Fitting an antibody to a helical site on a DUF4129 protein

A protein surface that mixes charged side chains, histidines and nonpolar patches poses a problem of matching. A binder must cover the nonpolar parts without crowding them, while offering partners to the polar groups it shields from water. Here that surface is formed by helices and a connecting loop in a DUF4129 domain-containing protein from Pseudonocardiaceae, and the binder is an antibody Fv.

Target: MTRAGDPWAVARQARTLNEAHDAVGRLRPPPSGEMPVWLEFYRRSAAVYAEVAETDRGHHHEALYWAGREARMAEEIDSRIRSGARAD

Starting antibody: VH: QVQLVESGGGVVRPGRSLRLSCAASGFTLSDYAMNWVRQAPGKGLEWVAYILPIGNLKYYRDSVKGRFTISRDDSKNTLYLQMNSLRTEDTAVYYCARLETKEFPYIFLFLGMDVWGLGTTVTVSS VL: DIVMTQSPLSLSVTPGEPASISCRSSQSLLDGSGYIYLDWYLQKPGHSPQLLIYLVSNRYSGVPDRFSGSGSGTEYTLKISRVEAEDVGVYYCMQSYDSTLTFGQGTKLEIK

Modelled complex:
Amino acid sequence: MTRAGDPWAVARQARTLNEAHDAVGRLRPPPSGEMPVWLEFYRRSAAVYAEVAETDRGHHHEALYWAGREARMAEEIDSRIRSGARAD
Amino acid sequence: QVQLVESGGGVVRPGRSLRLSCAASGFTLSDYAMNWVRQAPGKGLEWVAYILPIGNLKYYRDSVKGRFTISRDDSKNTLYLQMNSLRTEDTAVYYCARLETKEFPYIFLFLGMDVWGLGTTVTVSS
Amino acid sequence: DIVMTQSPLSLSVTPGEPASISCRSSQSLLDGSGYIYLDWYLQKPGHSPQLLIYLVSNRYSGVPDRFSGSGSGTEYTLKISRVEAEDVGVYYCMQSYDSTLTFGQGTKLEIK
């Protein structure tokens, strides 16, 4: 990605759950992605859903589910990095 | 014995700051959604803020956004409310309350505020 | 914000008689998954609030079965089948449907 474009700009503007699902889906790394790439993805997608939980009144609890799910995935990856799942 | 104990209340002038604490015992505070709820003298209950167990997600009533910050310290099992730019309308007893939650596929339920502290009094007056 | 309006604001009940408290929301509290985010709390004189009922009709652990909740859409009711002296206090409904939780203004229950 070039520094001229912020790939998360559209996702941060999502105001509904469907908009969040669409934008986050486009940013999902390939399965072969490195742990730091997946960590950043889950942290940022959690933040997108957390904002939508405030703005999409009819889907607050559904958006909270997704925000929590993405945050748990981020914490699991972060924990693996800290425990030295990679040498050094 | 499950318990919440608030502290840090006091009498201050408008524009000043206070930090409230809520010490939890008998359960792990980070497993629950935690709330601050206030009650002005002779008035009803008013929710202030909550912090969720996952992601440290925080939500505030509009009248305190930008002035109040909810937080927790897991190592001390303690919830905090930093109150800046205090106003006379912030005068109240402040309660700490535990909110039970449950996660199912595609939904995050709130199951009620089941444990409450005794409250700490904040008075903002000239 | 979702406005919660209780009625009556005060009631006086003879012990052993039923009581009914209404709560109206400014919009539906039903989400797309079929859950309705309406709770009831009691604050006894000089005490902190205590949870009675969550998600419209589920009694919290230890709450006597003389308390029941019902409702849907924008109209909710708390019923006490036989009022006891210990039921004195202020009853609050609360919505947790969106990111800003709001309480009703309270209903004071007294014994005649």

All structures and outcomes are computed, with a structure predictor's scoring of the interface standing in for laboratory measurement. Each mutant is made from, and compared with, the best design so far, called the reference. Numbering runs sequentially along each chain, and residues without a heavy-chain or light-chain label belong to the target.

Problem. Heavy-chain Phe104 grazes Tyr65, and heavy-chain Ile107 rests against His61. How does heavy-chain F104H/I107V fare?

Solution. It is superior by the score and becomes the reference. Both new side chains keep their predecessors' contacts, while heavy-chain Ile54 leaves Arg72. The contacts do not explain the gain.

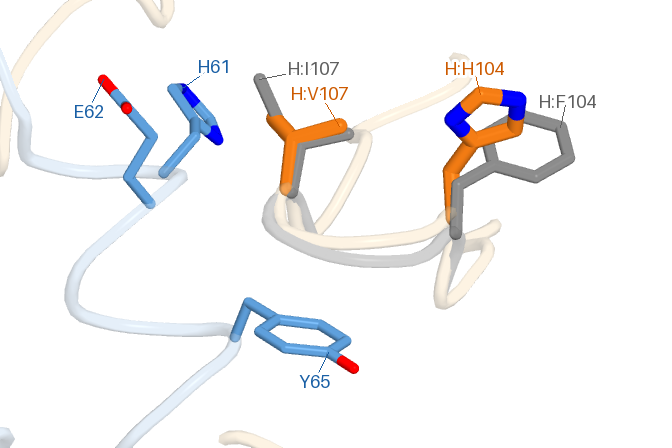
Heavy-chain F104H/I107V near His61, Glu62 and Tyr65, with old side chains gray, new ones orange and target residues blue. In every panel, a dashed line is a polar contact in that particular model; the text counts only contacts that most of the models share.

Problem. Heavy-chain Phe108 lies against Leu64 and Tyr65, and its backbone hydrogen-bonds to His61. What does heavy-chain F108L do?

Solution. The mutant is far superior by the score and is carried forward. Leucine keeps the backbone bonds and the Leu64 contact but lets go of Tyr65. A smaller, branched hydrocarbon probably fits beside this helix more easily than a rigid ring.

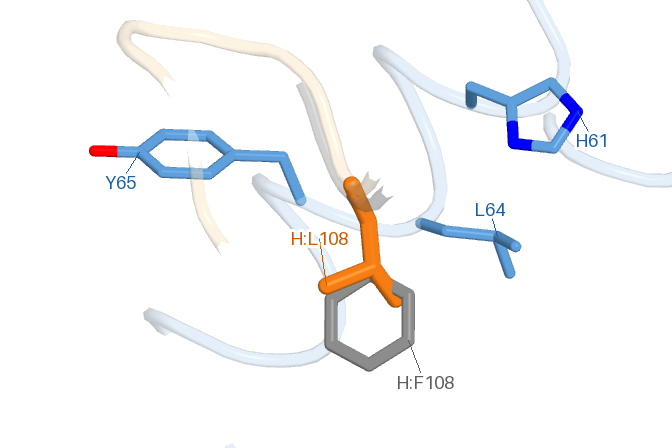
Heavy-chain F108L beside His61, Leu64 and Tyr65.

Problem. Light-chain Asp98 forms a salt bridge with Arg57, and light-chain Ser99 touches Glu54. What follows from light-chain D98K/S99V?

Solution. By the score it is far inferior. Lysine only skims Arg57 and His60, valine meets Glu54 and His60, and light-chain Tyr97 leaves Gly58. Putting a positive charge beside arginine is a likely cost, though valine may contribute.

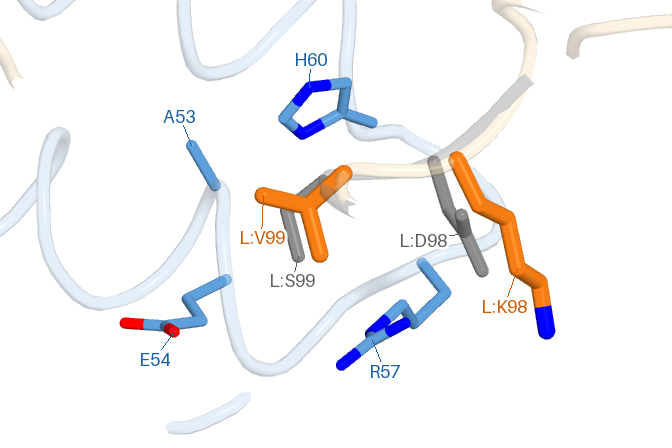
Light-chain D98K/S99V with Ala53, Glu54, Arg57 and His60.

Problem. Heavy-chain Tyr50 hydrogen-bonds to His60. What happens when heavy-chain Y50F removes its hydroxyl?

Solution. The result is inferior by the score. Phenylalanine finds no lasting target contact, and several contacts shift elsewhere. Since the ring is retained, the lost hydrogen bond is the likeliest cause.

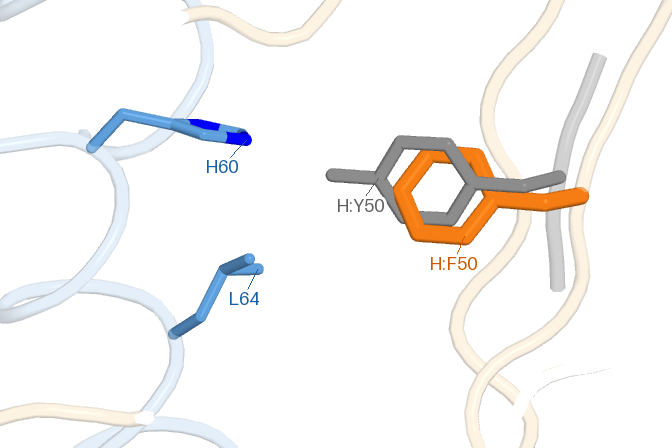
Heavy-chain Y50F near His60 and Leu64.

Problem. Heavy-chain His104 lightly brushes Tyr65. How does heavy-chain H104F, a return to the starting residue, compare?

Solution. The two are level by the score, and the reference keeps histidine. Phenylalanine brushes Tyr65 just as lightly. This suggests that the first mutant owes its gain mainly to heavy-chain I107V.

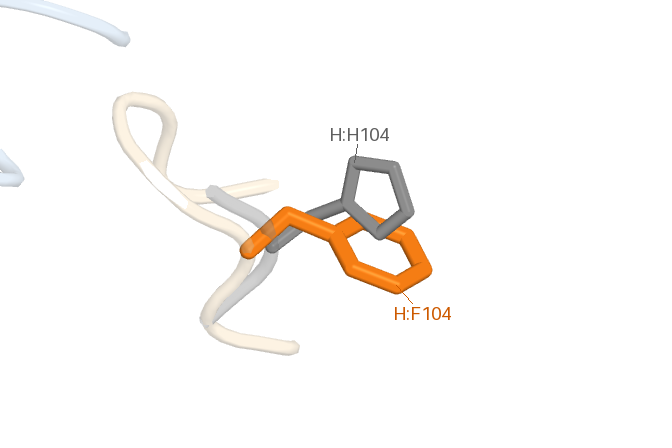
Heavy-chain H104F, with no target residue near enough to be drawn.

Problem. Light-chain Tyr37 sits against His61, and light-chain Tyr97 against Arg57 and Gly58. Where does light-chain Y37R/Y97W rank?

Solution. It is inferior by the score. Both replacements keep those partners and heavy-chain Tyr59 reaches His60, but heavy-chain Leu108 loses a backbone hydrogen bond to His61. The pair may disturb how that histidine is held.

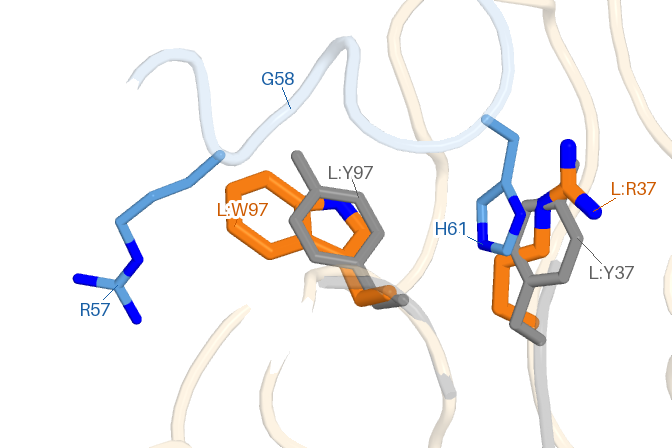
Light-chain Y37R/Y97W with Arg57, Gly58 and His61.

Problem. Heavy-chain Lys58 has no stable target contact, while light-chain Asp98 pairs with Arg57. What comes of heavy-chain K58R/light-chain D98S?

Solution. This mutant is inferior by the score. The new arginine also stays clear of the target, and serine merely grazes His60. Losing the salt bridge is the plausible cause, although the replacements are not tested separately.

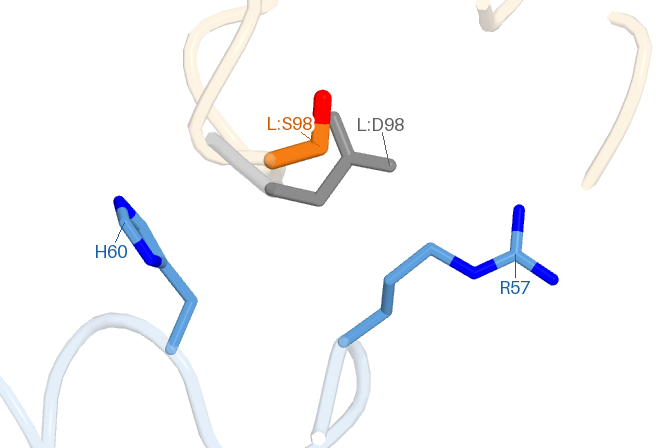
Light-chain D98S near Arg57 and His60.

Problem. Heavy-chain Phe110 contacts His61 and Leu64, and light-chain Asp98 bridges to Arg57. How does heavy-chain F110Y/light-chain D98G compare?

Solution. It is about equal by the score, so the reference stands. Tyrosine keeps the ring's contacts, while glycine gives up the salt bridge and bonds to His60 through its backbone. The backbone of light-chain Ser33 gains a bond to Glu62, and heavy-chain Tyr59 loses its bond to Ala50. Gains and losses may cancel.

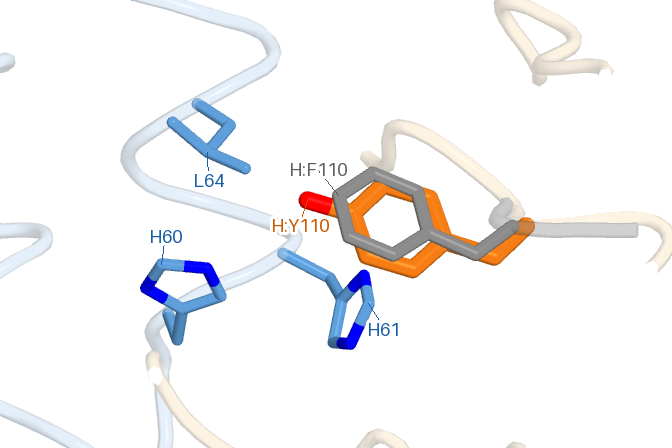
Heavy-chain F110Y beside His60, His61 and Leu64.

Problem. Heavy-chain Tyr59 hydrogen-bonds to the Ala50 backbone and lies across Ala53, Glu54 and Leu64, while light-chain Tyr37 touches His61. What does heavy-chain Y59V/light-chain Y37R do?

Solution. It proves far inferior by the score. The antibody cannot be placed reliably, so its new contacts are unknown. Valine has neither tyrosine's reach nor its hydroxyl, which may account for part of the decline.

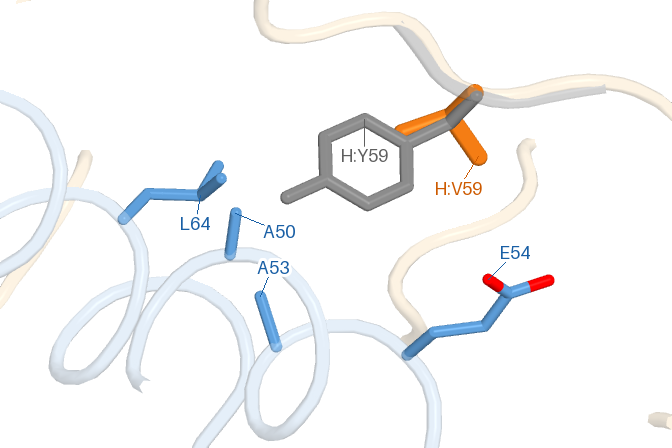
Heavy-chain Y59V laid onto the reference's pose, with Ala50, Ala53, Glu54 and Leu64.

Problem. Heavy-chain Leu57 touches Ala67, and heavy-chain Leu108 meets Leu64 while bonding to His61. How does heavy-chain L57Y/L108Y fare?

Solution. By the score, the pair is inferior. Heavy-chain Tyr57 contacts Ala46 and Ala50 instead, heavy-chain Tyr108 adds Tyr65, and heavy-chain Tyr59 leaves Ala53. A ring again may fit poorly at heavy-chain position 108, but either replacement could be responsible.

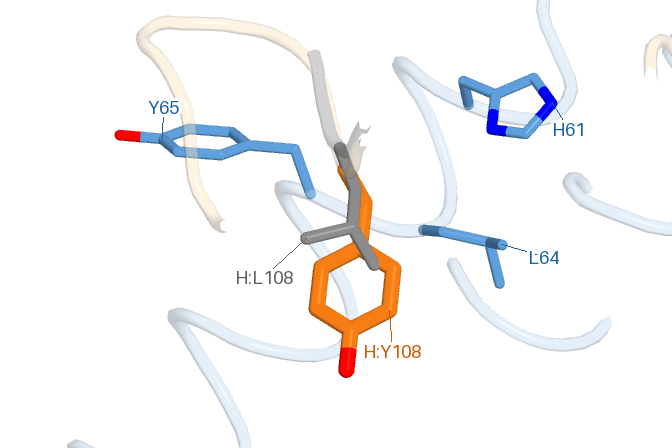
Heavy-chain L108Y with His61, Leu64 and Tyr65.

Problem. Heavy-chain Ala33 makes no lasting target contact, and heavy-chain Tyr106 leans on Tyr65 and Trp66. What follows from heavy-chain A33V/Y106G?

Solution. The mutant is superior by the score and becomes the reference. Valine stays off the target, and glycine only skims Glu62, Tyr65 and Trp66. However, heavy-chain Leu108 now reaches Tyr65, and the backbone of light-chain Ser33 bonds to Glu62. Glycine may let its loop settle differently, or valine may improve packing within the antibody.

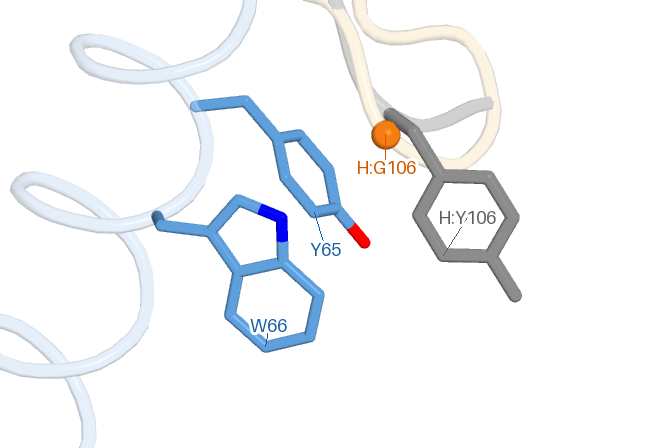
Heavy-chain Y106G near Tyr65 and Trp66.

Problem. Heavy-chain Ile54 now contacts Gly68, Ala71, Arg72 and Glu75, and heavy-chain His104 grazes Tyr65. Where does heavy-chain I54M/H104V rank?

Solution. It is comparable by the score and is not adopted. Methionine retains only Ala71, valine still grazes Tyr65, and contacts with Glu54 and Glu62 slip elsewhere. Both positions appear fairly tolerant.

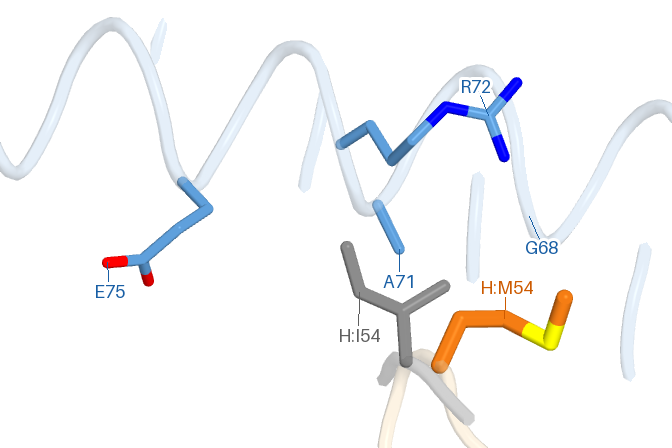
Heavy-chain I54M with Gly68, Ala71, Arg72 and Glu75.

Problem. Heavy-chain Leu52 rests on Leu64, and heavy-chain Val107 on His61 and Glu62. What does heavy-chain L52Y/V107H do?

Solution. The outcome is inferior by the score. Tyrosine keeps Leu64, but histidine retains only Glu62, and heavy-chain Ile54 leaves Ala71. The larger rings may fit less well than the aliphatic side chains they replace.

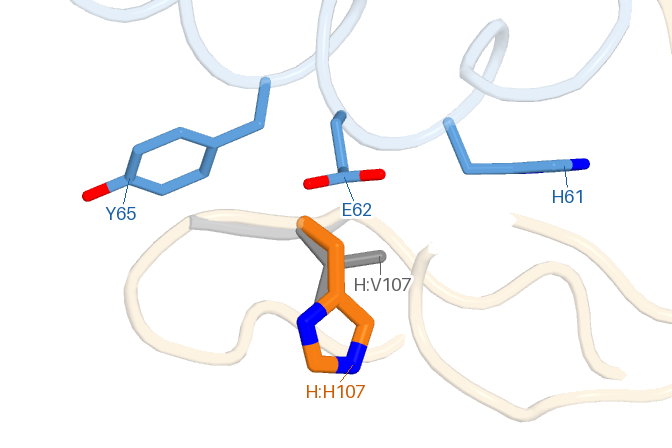
Heavy-chain V107H beside His61, Glu62 and Tyr65.

Problem. Heavy-chain Tyr59 bonds to Ala50 and covers Ala53, Glu54 and Leu64, while heavy-chain Leu108 engages His61, Leu64 and Tyr65. How does heavy-chain Y59N/L108H compare?

Solution. It is far inferior by the score. Histidine preserves leucine's contacts, but asparagine reaches only Glu54, to which it hydrogen-bonds. Among other shifts, heavy-chain Lys65 loses its salt bridge with Glu54. Polar replacements probably cover the nonpolar patch around Leu64 poorly.

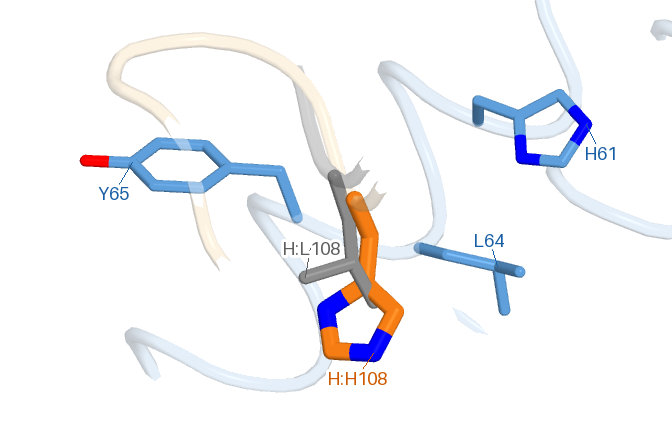
Heavy-chain L108H with His61, Leu64 and Tyr65.

Problem. Light-chain Asp98 both touches Arg57 and pairs with its charge. What is the effect of light-chain D98H alone?

Solution. Histidine is inferior by the score. It still touches Arg57 but forms no salt bridge, and light-chain contacts with Glu54 and Glu62 lapse. Touching the arginine seems an inadequate substitute for matching its charge.

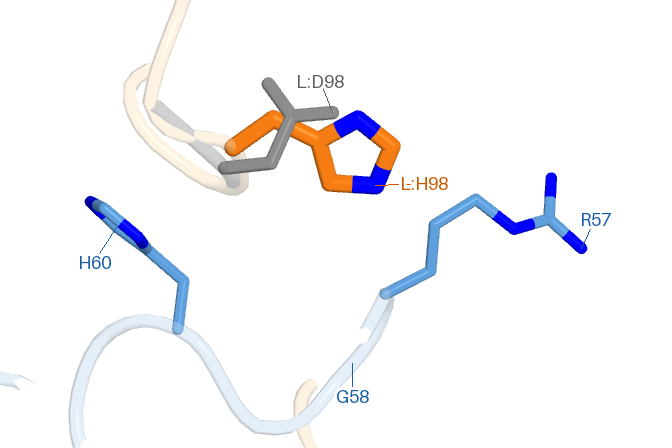
Light-chain D98H near Arg57, Gly58 and His60.

Problem. Heavy-chain Leu108 lies against Leu64 and Tyr65, with its backbone bonded to His61. What comes of heavy-chain L108W?

Solution. By the score it is inferior. Tryptophan keeps those contacts, yet heavy-chain Tyr50 loses its bond to His60, and heavy-chain Ile54 trades Ala71 and Arg72 for Ala67. The bulky ring probably nudges neighboring parts of the interface out of place.

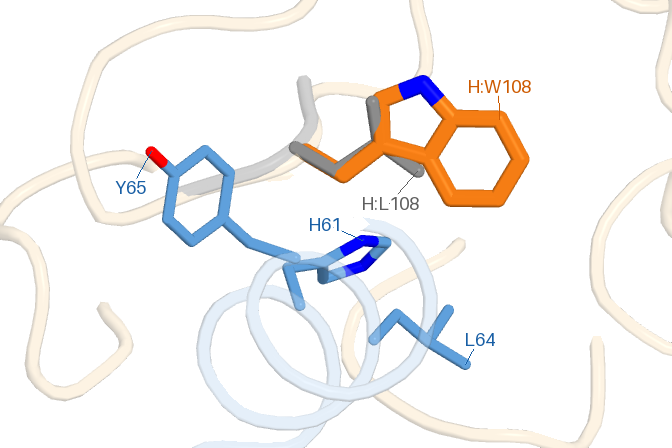
Heavy-chain L108W beside His61, Leu64 and Tyr65.

Problem. Light-chain Asp98 pairs with Arg57, and light-chain Ser99 sits against Glu54. How does light-chain D98Q/S99W fare?

Solution. The pair is far inferior by the score. Glutamine hydrogen-bonds to Arg57, tryptophan spreads over Glu54, Arg57 and His60, and light-chain Ser33 loses its bond to Glu62. Lost charge and added bulk probably outweigh the new contacts.

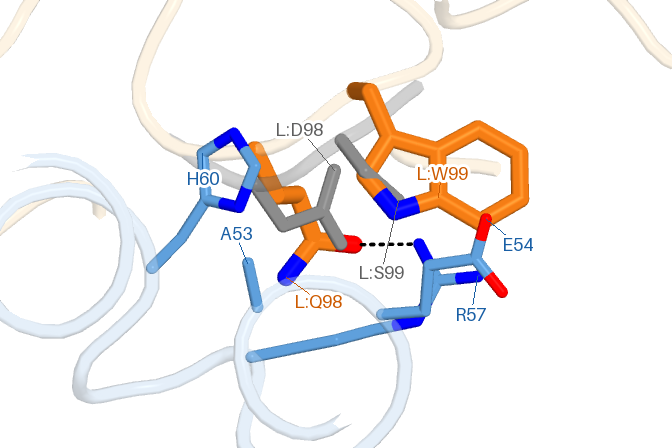
Light-chain D98Q/S99W with Ala53, Glu54, Arg57 and His60.

Problem. Heavy-chain Leu108 engages His61, Leu64 and Tyr65, and light-chain Ser99 touches Glu54. Where does heavy-chain L108Q/light-chain S99Y rank?

Solution. It is inferior by the score. Glutamine keeps leucine's partners, tyrosine adds Arg57, and light-chain Thr100 gains a hydrogen bond to Arg57. Contacts alone do not explain the decline, though burying a polar amide or accommodating a large ring could carry a cost.

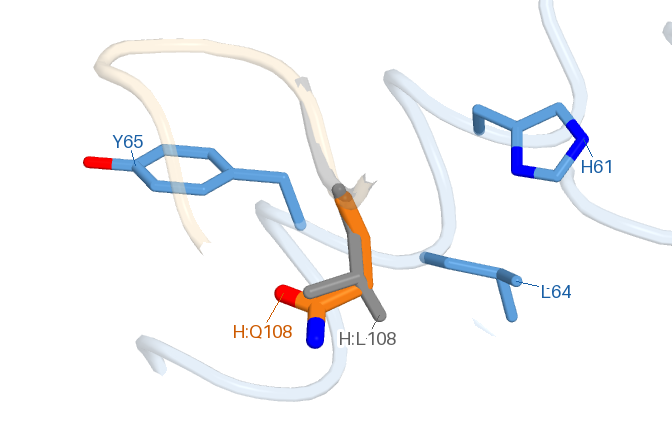
Heavy-chain L108Q near His61, Leu64 and Tyr65.

The best design overall carries heavy-chain A33V/F104H/Y106G/I107V/F108L with an unchanged light chain. It is far superior to the start by the score, and its interface is predicted with confidence.

Final antibody: VH: QVQLVESGGGVVRPGRSLRLSCAASGFTLSDYVMNWVRQAPGKGLEWVAYILPIGNLKYYRDSVKGRFTISRDDSKNTLYLQMNSLRTEDTAVYYCARLETKEHPGVLLFLGMDVWGLGTTVTVSS VL: DIVMTQSPLSLSVTPGEPASISCRSSQSLLDGSGYIYLDWYLQKPGHSPQLLIYLVSNRYSGVPDRFSGSGSGTEYTLKISRVEAEDVGVYYCMQSYDSTLTFGQGTKLEIK

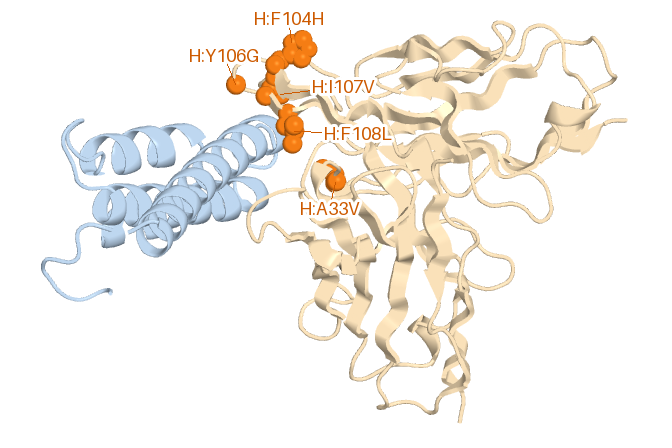
The whole final complex, with the target pale blue, the antibody pale orange and side chains that differ from the start as orange spheres.

The predictions favor a binder that holds His61 through backbone hydrogen bonds and covers Leu64 and Tyr65 with a moderately sized nonpolar side chain. Heavy-chain Leu108 does both and outranks phenylalanine and tryptophan in direct comparisons. Compact heavy-chain Val107 appears to suit the adjoining space, while heavy-chain Val33 and Gly106 are supported only as a pair. Heavy-chain positions 54 and 104 allow some variety.

Around this center, the predictions favor tyrosine at heavy-chain position 50, for its bond to His60, and probably at heavy-chain position 59, for its reach from Ala50 to Leu64. They also favor an acidic light-chain Asp98 facing Arg57, beside a small light-chain Ser99. The only mutant to lose that salt bridge without penalty gains backbone hydrogen bonds instead. For predicted binding, the things to avoid are rings at heavy-chain position 108 and uncompensated loss of the Arg57 pairing, along with, on the weaker evidence of paired replacements, polar side chains at heavy-chain position 108 and bulk at light-chain position 99.